# A nanobody against an anti-anti-sigma factor from Lysobacter ruishenii

The surface that the starting nanobody covers on this anti-anti-sigma factor has three parts: a strand edge carrying both acidic and basic side chains, an adjoining loop, and a helical face with a hydrophobic patch beside a lysine. All structures and outcomes described here come from computation, and none has been measured.

Target sequence (possibly one domain of the protein): MGDGREHMDQGAPAGCRVKVEIGVLADGARARLSGDLDISCVASAKAALLDAIECHPELEFDLSGIRRLDAAGMQLLILCKRMASQRRHGLRLVDHSPAVIEQFELFNLAAVFGDPMVVPARSNEG

Starting nanobody: DVQLQESGGGLVQAGGSLRLSCAASGSVSGFNSLGWWRQAPGKEREFVARIWNDGFTRLADSVKGRFTISIDSAENTLALQMNRLKPEDTAVYYCFADRLNSYWGQGTQVTVSS

Predicted structure:
Amino acid sequence: MGDGREHMDQGAPAGCRVKVEIGVLADGARARLSGDLDISCVASAKAALLDAIECHPELEFDLSGIRRLDAAGMQLLILCKRMASQRRHGLRLVDHSPAVIEQFELFNLAAVFGDPMVVPARSNEG
Amino acid sequence: DVQLQESGGGLVQAGGSLRLSCAASGSVSGFNSLGWWRQAPGKEREFVARIWNDGFTRLADSVKGRFTISIDSAENTLALQMNRLKPEDTAVYYCFADRLNSYWGQGTQVTVSS
């Protein structure tokens, strides 16, 4: 009954549903993030994202597959932007999903006013 | 909320020069970096140049020595000085600004005739 599957699963937290897929482009790279980028998953995603930043002078994070983003996920994205800047590498966040847009709106309001506020659904491009 | 508008594109003969400008609705000093990408017909968008808020610059190998990226604080604009233009520089040029979010302009056409 132990053909090794359950024995080898001890590296990831239960319920972690994040995937990071790196594609190389002619003039850079694109990391597609999908699933839940939240407190349960940030540790699983961090190493892959930081390695991609190290390896690619121009990199995009495609956020279109992110179904859930919380404050821990937001802090990981901020760390990634800082690390890229320190390396003088370009990191662009692109194709924000609705969940990502909502969290960015909450973060921006907290940063501007110092207080949390209820933010309506995004209406940027109407 | 951040709007970027490119200007300065046009038609120029090979060997000539153009200066592109990008106006931002907010202070250009509020971004971590700003840059230029370009896209020729039928090709993928490619990196041209980036300038960081500390003044460090990086340029694509294909434009090194010919293009210069700079910030004009008095005009609150990002600029790309393009010298010794070649037909392969023909493309739509996009201004890019980077903070936590990434912002793109709508592009300006540069056409270099032989």

Residues are numbered sequentially along each chain, without an antibody numbering scheme. Each round makes one or more substitutions in the baseline, the best design so far, and is compared with it.

## CDR2 at the target loop, CDR3 at the helices

Round 1 makes F56L + D98N. In the baseline, the binder's F56 rests against target R88, and its D98 forms a salt bridge with target K81. Predicted binding is much weaker, and the variant has no reliable placement on the target. Asparagine keeps roughly the shape of aspartate without its charge, a plausible cause, but the two substitutions cannot be separated here.

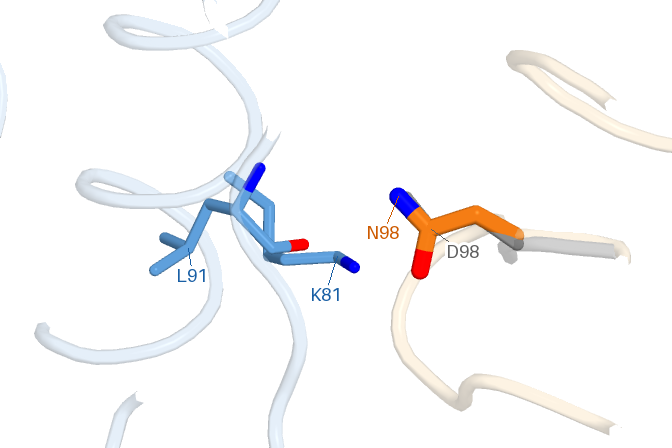
D98N, laid onto the baseline pose near target K81 and L91, with the old side chain in gray, the new one in orange and target residues in blue. Here and below, any dashes link polar atoms that lie close in one sampled model; only those that persist from model to model count as bonds in the text.

In round 2, W52Y replaces a CDR2 tryptophan that lies against target R88 and H89. The result is weaker predicted binding. Tyrosine still touches R88 and adds a hydrogen bond to its backbone, but loses H89. The broader indole ring probably covers this loop better.

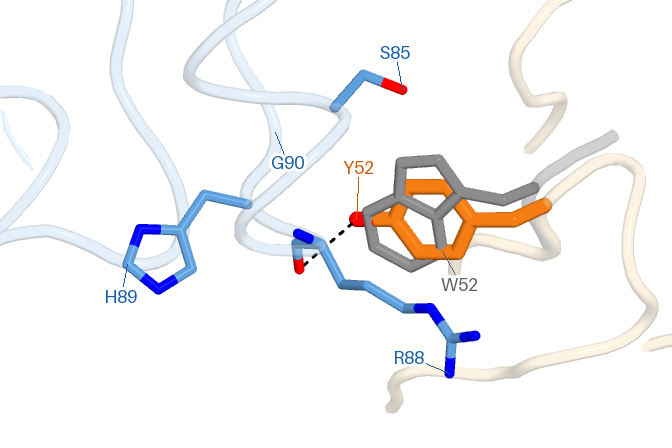
W52Y beside target S85, R88, H89 and G90.

Round 3 changes the binder's partner for target K81 on its own, with D98A. Predicted binding becomes much weaker, and no dependable pose emerges. Alanine cannot pair with lysine, so the salt bridge appears to be an important anchor.

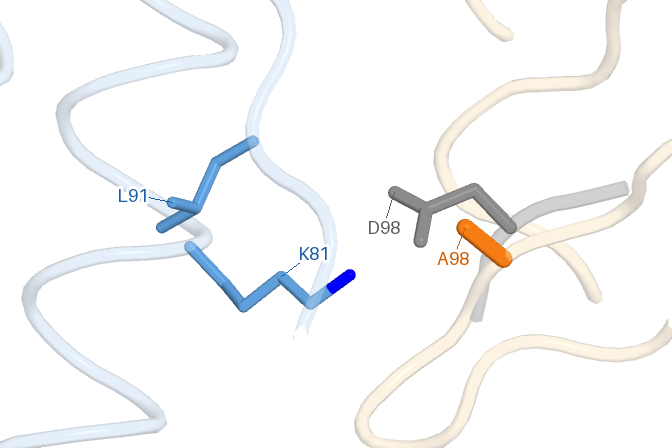
D98A with target K81 and L91.

N101L, in round 4, replaces a CDR3 asparagine that hydrogen-bonds to target H96 and touches F104. Binding is predicted to be weaker, with the docking left uncertain. Leucine might suit the phenylalanine, but it has no polar group for the histidine, which may be the greater need.

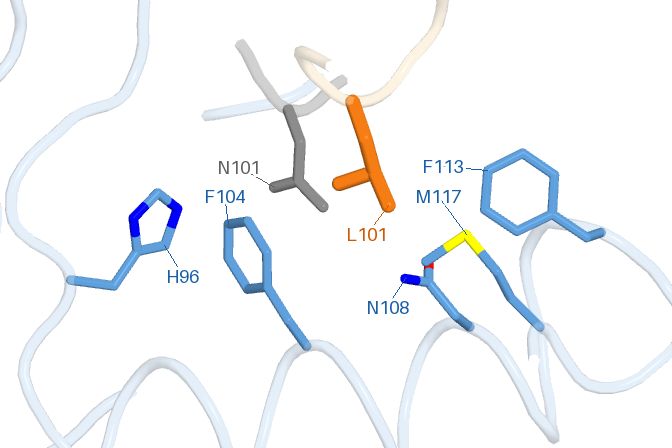
N101L near target H96, F104 and N108.

Round 5 combines D98G + L100N, altering both the salt bridge to target K81 and the leucine that sits among target M74, F104 and F107. This variant has much weaker predicted binding and no settled pose. Losing the acid could be enough, given round 3, although a polar amide in a hydrophobic patch may add to the cost.

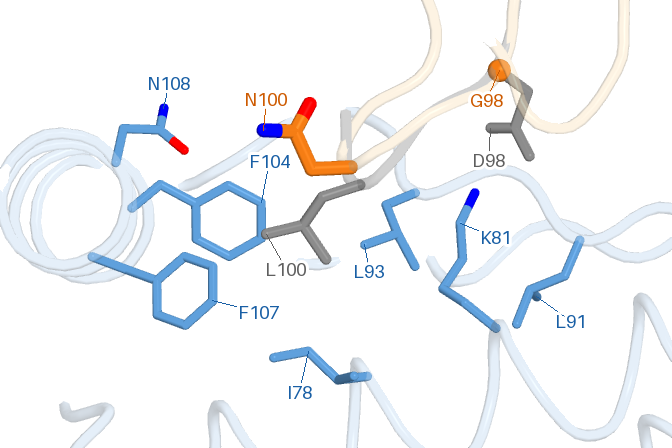
D98G + L100N, laid onto the baseline pose near target I78, K81, F104 and F107.

## The strand edge and the hydrophobic patch

Round 6 makes R50E + R58S in CDR2. The binder's R50 forms a salt bridge with target E58 and lies against G90, close to the like charge of R92. The binder's R58 touches target P57 and hydrogen-bonds to the backbone of R88. Predicted binding is far weaker, and the model cannot place the variant with confidence. A glutamate at position 50 would be expected to repel target E58, and serine has little of arginine's reach, but their shares are unknown.

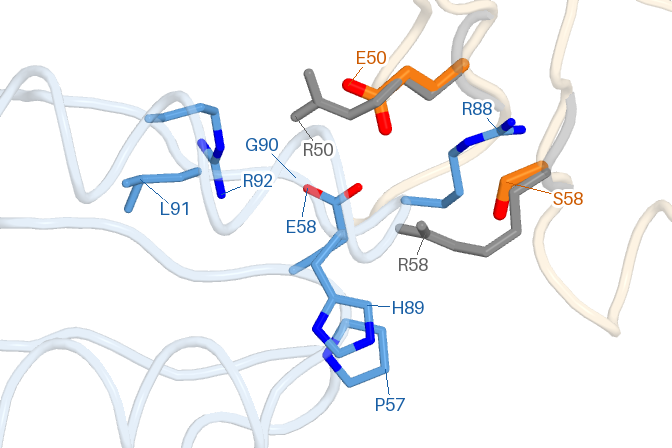
R50E + R58S, laid onto the baseline pose near target P57, E58, R88 and R92.

In round 7, L100P replaces the CDR3 leucine that contacts target M74, F104 and F107. Much weaker binding is predicted, without a trustworthy pose. Proline reaches less far into the patch and also constrains the backbone, and either effect could be responsible.

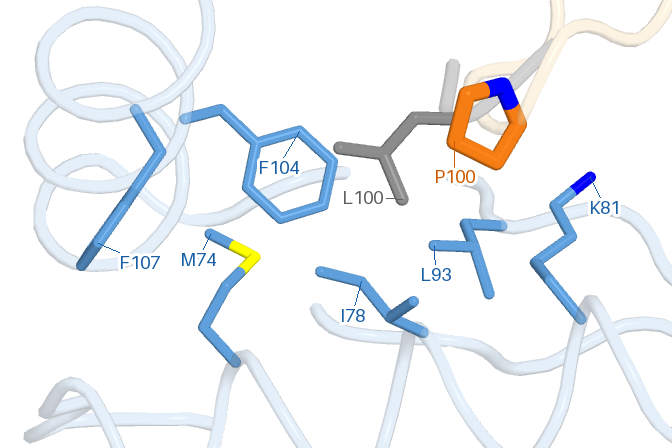
L100P facing target M74, I78, F104 and F107.

R50K, in round 8, exchanges the arginine at target E58 and G90 for another basic residue. Predicted binding is weaker. Lysine keeps the salt bridge but no longer touches G90, and two framework contacts disappear: binder W37 with target R92, and binder F47 with target E58. Charge alone seems insufficient, and arginine's flat guanidinium group may help seat the neighbouring framework.

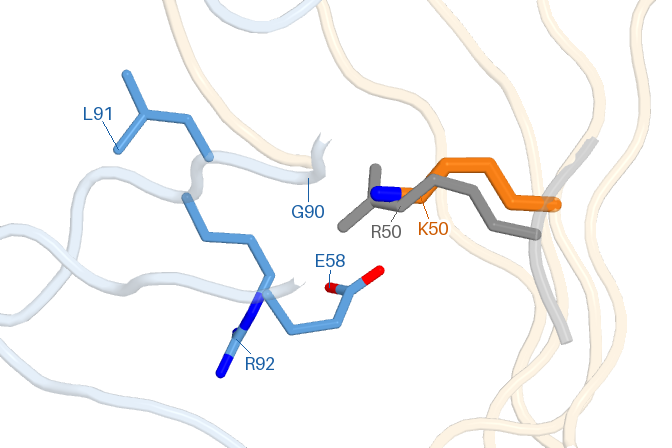
R50K with target E58, G90, L91 and R92.

Round 9 shortens the leucine against target M74, F104 and F107 to a methyl group, with L100A. Predicted binding turns out much weaker, and no convincing pose is found. Alanine lacks proline's backbone constraint, so the simplest reading of both variants is that this patch needs a sizeable nonpolar side chain.

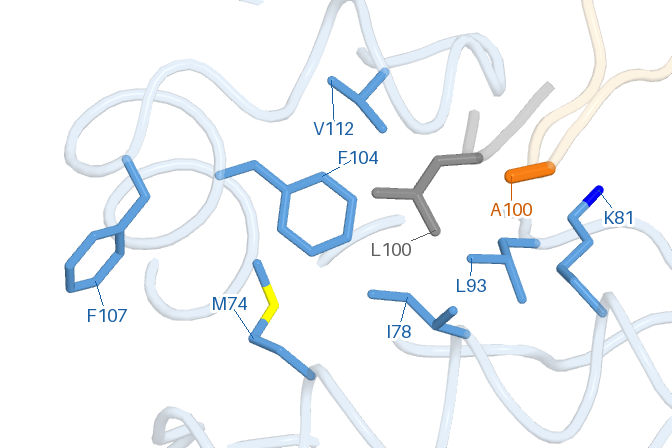
L100A facing target M74, I78, F104 and F107.

Round 10 makes S102I, replacing a CDR3 serine that hydrogen-bonds to the backbone of target L93. Predicted binding is stronger, and this design becomes the baseline. Isoleucine gives up the hydrogen bond and lies against target R92, while binder W37 gains a contact with target D27. Arginine has a long aliphatic stem, and covering it is probably worth more than the serine's bond. A β-branched residue also tends to suit an extended backbone.

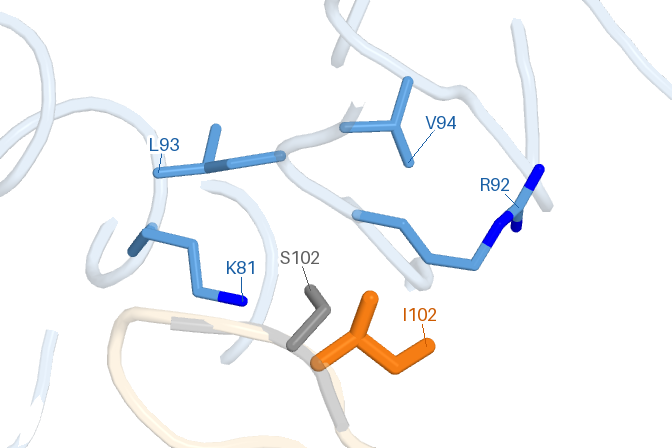
S102I beside target R92, L93 and V94.

Round 11 tests R50Y + R58T, replacing the arginines that meet target E58 and G90 on one side and P57 and R88 on the other. Predicted binding is much weaker, with no well-defined pose. Tyrosine offers bulk but no positive charge for target E58. That may explain the result, though the shorter threonine could also contribute.

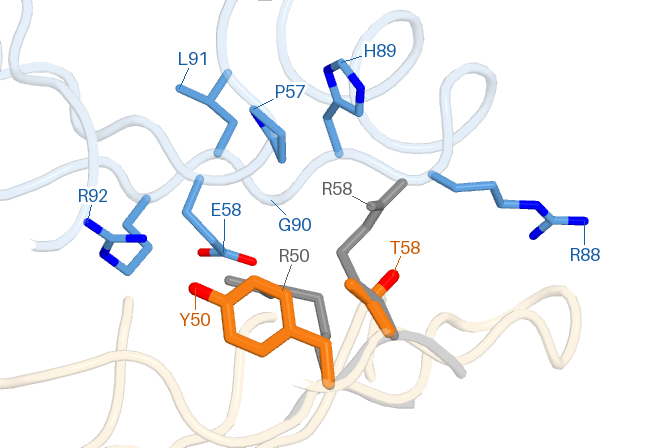
R50Y + R58T, laid onto the baseline pose near target P57, E58, R88 and G90.

In round 12, R50N alone puts a neutral amide in place of the arginine paired with target E58. Again the prediction is for much weaker binding, and the placement is unreliable. Since lysine costs less, position 50 appears to need a long, positively charged side chain, with arginine fitting best among those tried.

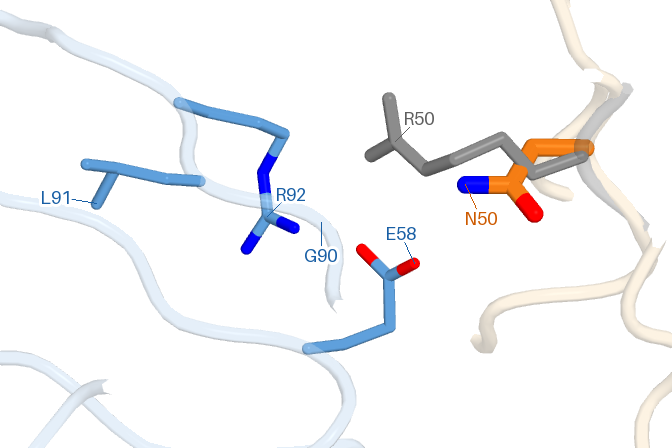
R50N, laid onto the baseline pose near target E58, G90 and R92.

Round 13 makes I102L + Y103S. The binder's I102 rests on target R92, while its Y103 has no consistent contact with the target. Predicted binding is weaker, and the pose shifts. Leucine still meets R92, serine only grazes target V118, and binder W37 loses target D27. Either the altered branching or the loss of a ring that supports CDR3 could be the cause, and the contacts do not distinguish them.

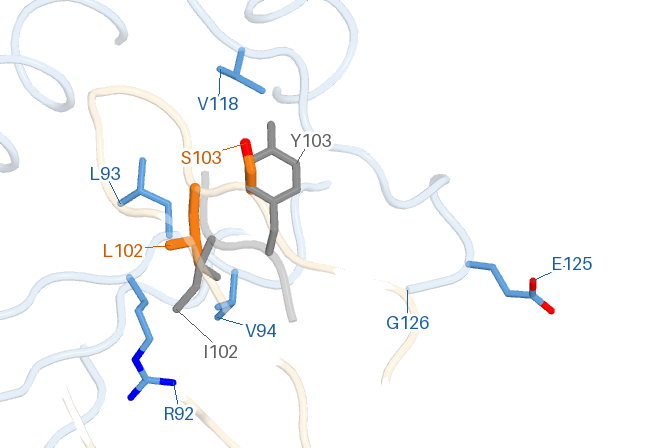
I102L + Y103S near target R92, V94 and V118.

## CDR1, CDR3 and the target's C-terminal stretch

Round 14 pairs N32D + R99G. The binder's N32, in CDR1, makes no lasting target contact, and its R99 hydrogen-bonds to target K81 through the backbone. Stronger binding is predicted, so both substitutions join S102I in the baseline.

The pose shifts, with D32 forming a salt bridge to K81 and touching target F113, while G99 keeps the backbone bond. Binder E44 now reaches target A26, and binder R58 gains contact with target E58 and a hydrogen bond to the backbone of P57. Adding an acid and removing a positive charge near the lysine both make electrostatic sense, but neither substitution can be credited alone.

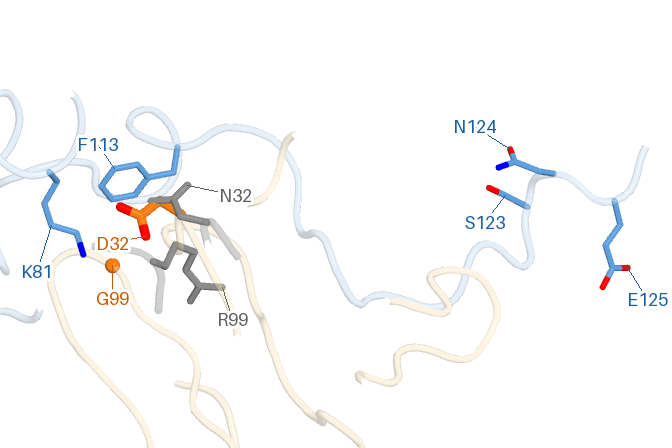
N32D + R99G with target K81 and F113.

In round 15, G30A + N101I changes a CDR1 glycine that brushes target L109, A110, F113 and G114, along with the asparagine bonded to target H96. Predicted binding is far weaker, and the nanobody adopts a different pose. A30 has no regular contact, and I101 lies against target V112. As in round 4, losing the bond to H96 is a likely factor, although alanine may also disturb a loop shape that glycine allows.

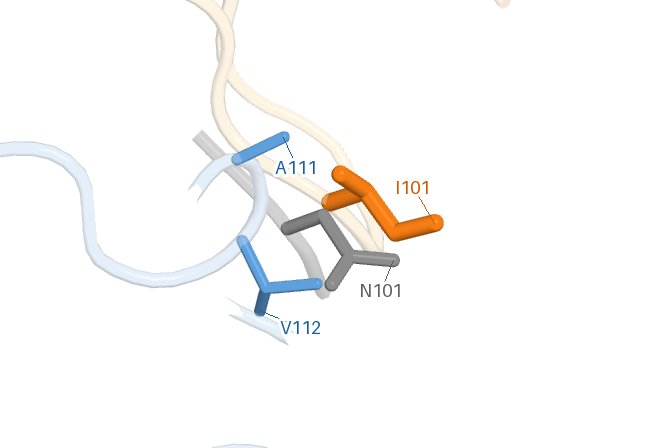
N101I near target A111 and V112, with the old binder laid onto the new pose.

Round 16 makes N53E in CDR2, where the asparagine hydrogen-bonds to the backbone of target F113 and touches M117. The variant shows weaker predicted binding. The pose shifts, and the glutamate finds no stable partner. Asparagine can donate a hydrogen bond to a backbone carbonyl, whereas a charged glutamate cannot, which may account for the difference.

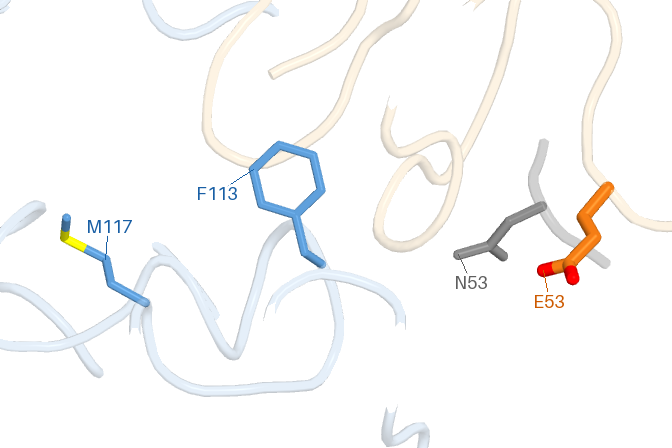
N53E beside target F113 and M117.

## CDR2 around target R88

Round 17 makes G30D + W52Q. The binder's G30 lightly touches target L109, A110, F113 and G114, and its W52 now covers target S85, R88 and H89. Predicted binding is about the same, and the baseline is kept.

In a shifted pose, D30 has no persistent contact, while Q52 touches R88 and hydrogen-bonds to the backbone of S85. Binder R45 gains a salt bridge with target D95 and binder F47 meets target R92, but binder E46 approaches the like charge of target D27. Binder E44 loses target A26, and binder R58 loses its bonds to the backbones of target P57 and R88. These gains and losses may roughly cancel.

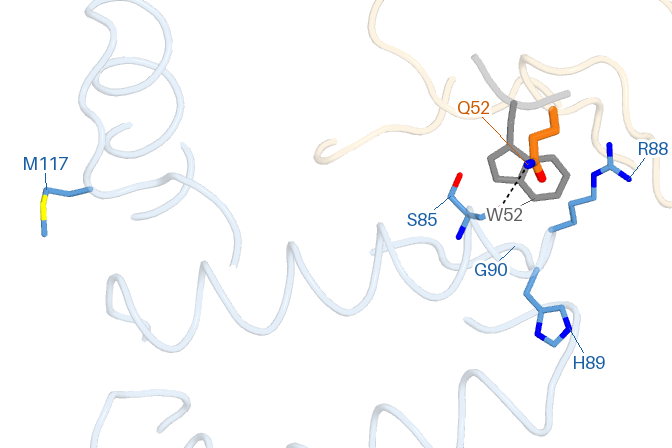
W52Q beside target S85, R88 and H89.

In round 18, F56G removes the CDR2 ring that rests against target R88. Predicted binding is stronger, and the substitution is carried into the baseline. Glycine only skims R88, and target E58 gains a contact with binder W37 while losing one with binder R58. These small changes do not clearly explain the gain, though glycine may ease the turn in CDR2. The ring is evidently dispensable here, which points to D98N as the likelier cause in round 1.

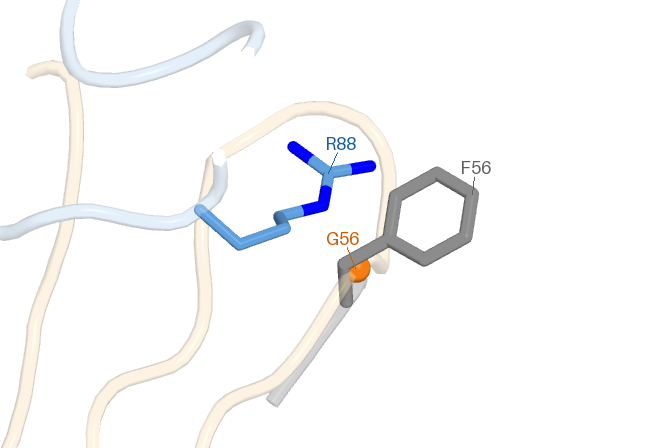
F56G next to target R88.

Round 19 makes R58K, replacing the binder arginine that lies against target P57. Predicted binding is essentially unchanged, so the baseline retains arginine. Lysine makes only glancing contact with target P57 and R88. This position seems less particular about its basic residue than position 50.

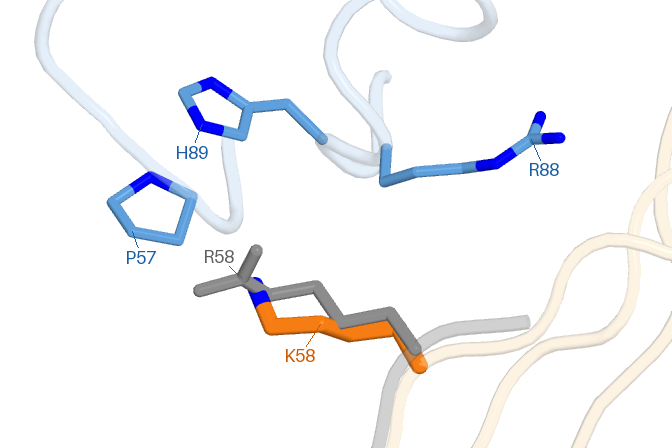
R58K near target P57, R88 and H89.

## The resulting interface

The best design is that of round 18, which carries N32D + F56G + R99G + S102I. Its predicted binding is much stronger than that of the starting nanobody, and its interface is modelled with confidence.

Final nanobody: DVQLQESGGGLVQAGGSLRLSCAASGSVSGFDSLGWWRQAPGKEREFVARIWNDGGTRLADSVKGRFTISIDSAENTLALQMNRLKPEDTAVYYCFADGLNIYWGQGTQVTVSS

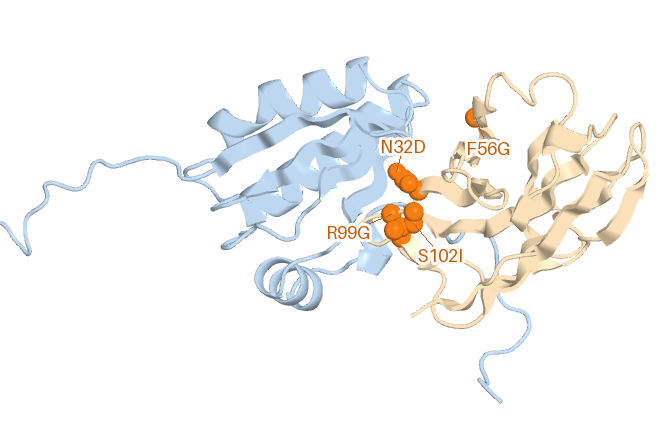
The whole final complex, with the target in pale blue, the binder in pale orange and the side chains that differ from the start as orange spheres.

On the helical face, the predictions favor acidic residues around target K81: binder D98, joined by D32, which is tested only together with G99. They also favor a bulky nonpolar residue at binder position 100, where leucine finally contacts target I78, L93, F104, L109 and F113. Its neighbour N101 supplies a polar partner for target H96.

Along the strand edge, the predictions favor binder R50 against target E58 and binder I102 against target R92, with framework W37 and F47 alongside. Elsewhere in CDR2, they favor an amide at position 53 for the target F113 backbone, glycine over phenylalanine at 56, and tryptophan over tyrosine at 52. Glutamine at 52 is tolerated in combination with G30D, and either arginine or lysine serves at 58.

The changes to avoid, according to these predictions, are removing the charge at binder position 50 or 98, shrinking L100, making position 101 hydrophobic, and placing glutamate at 53.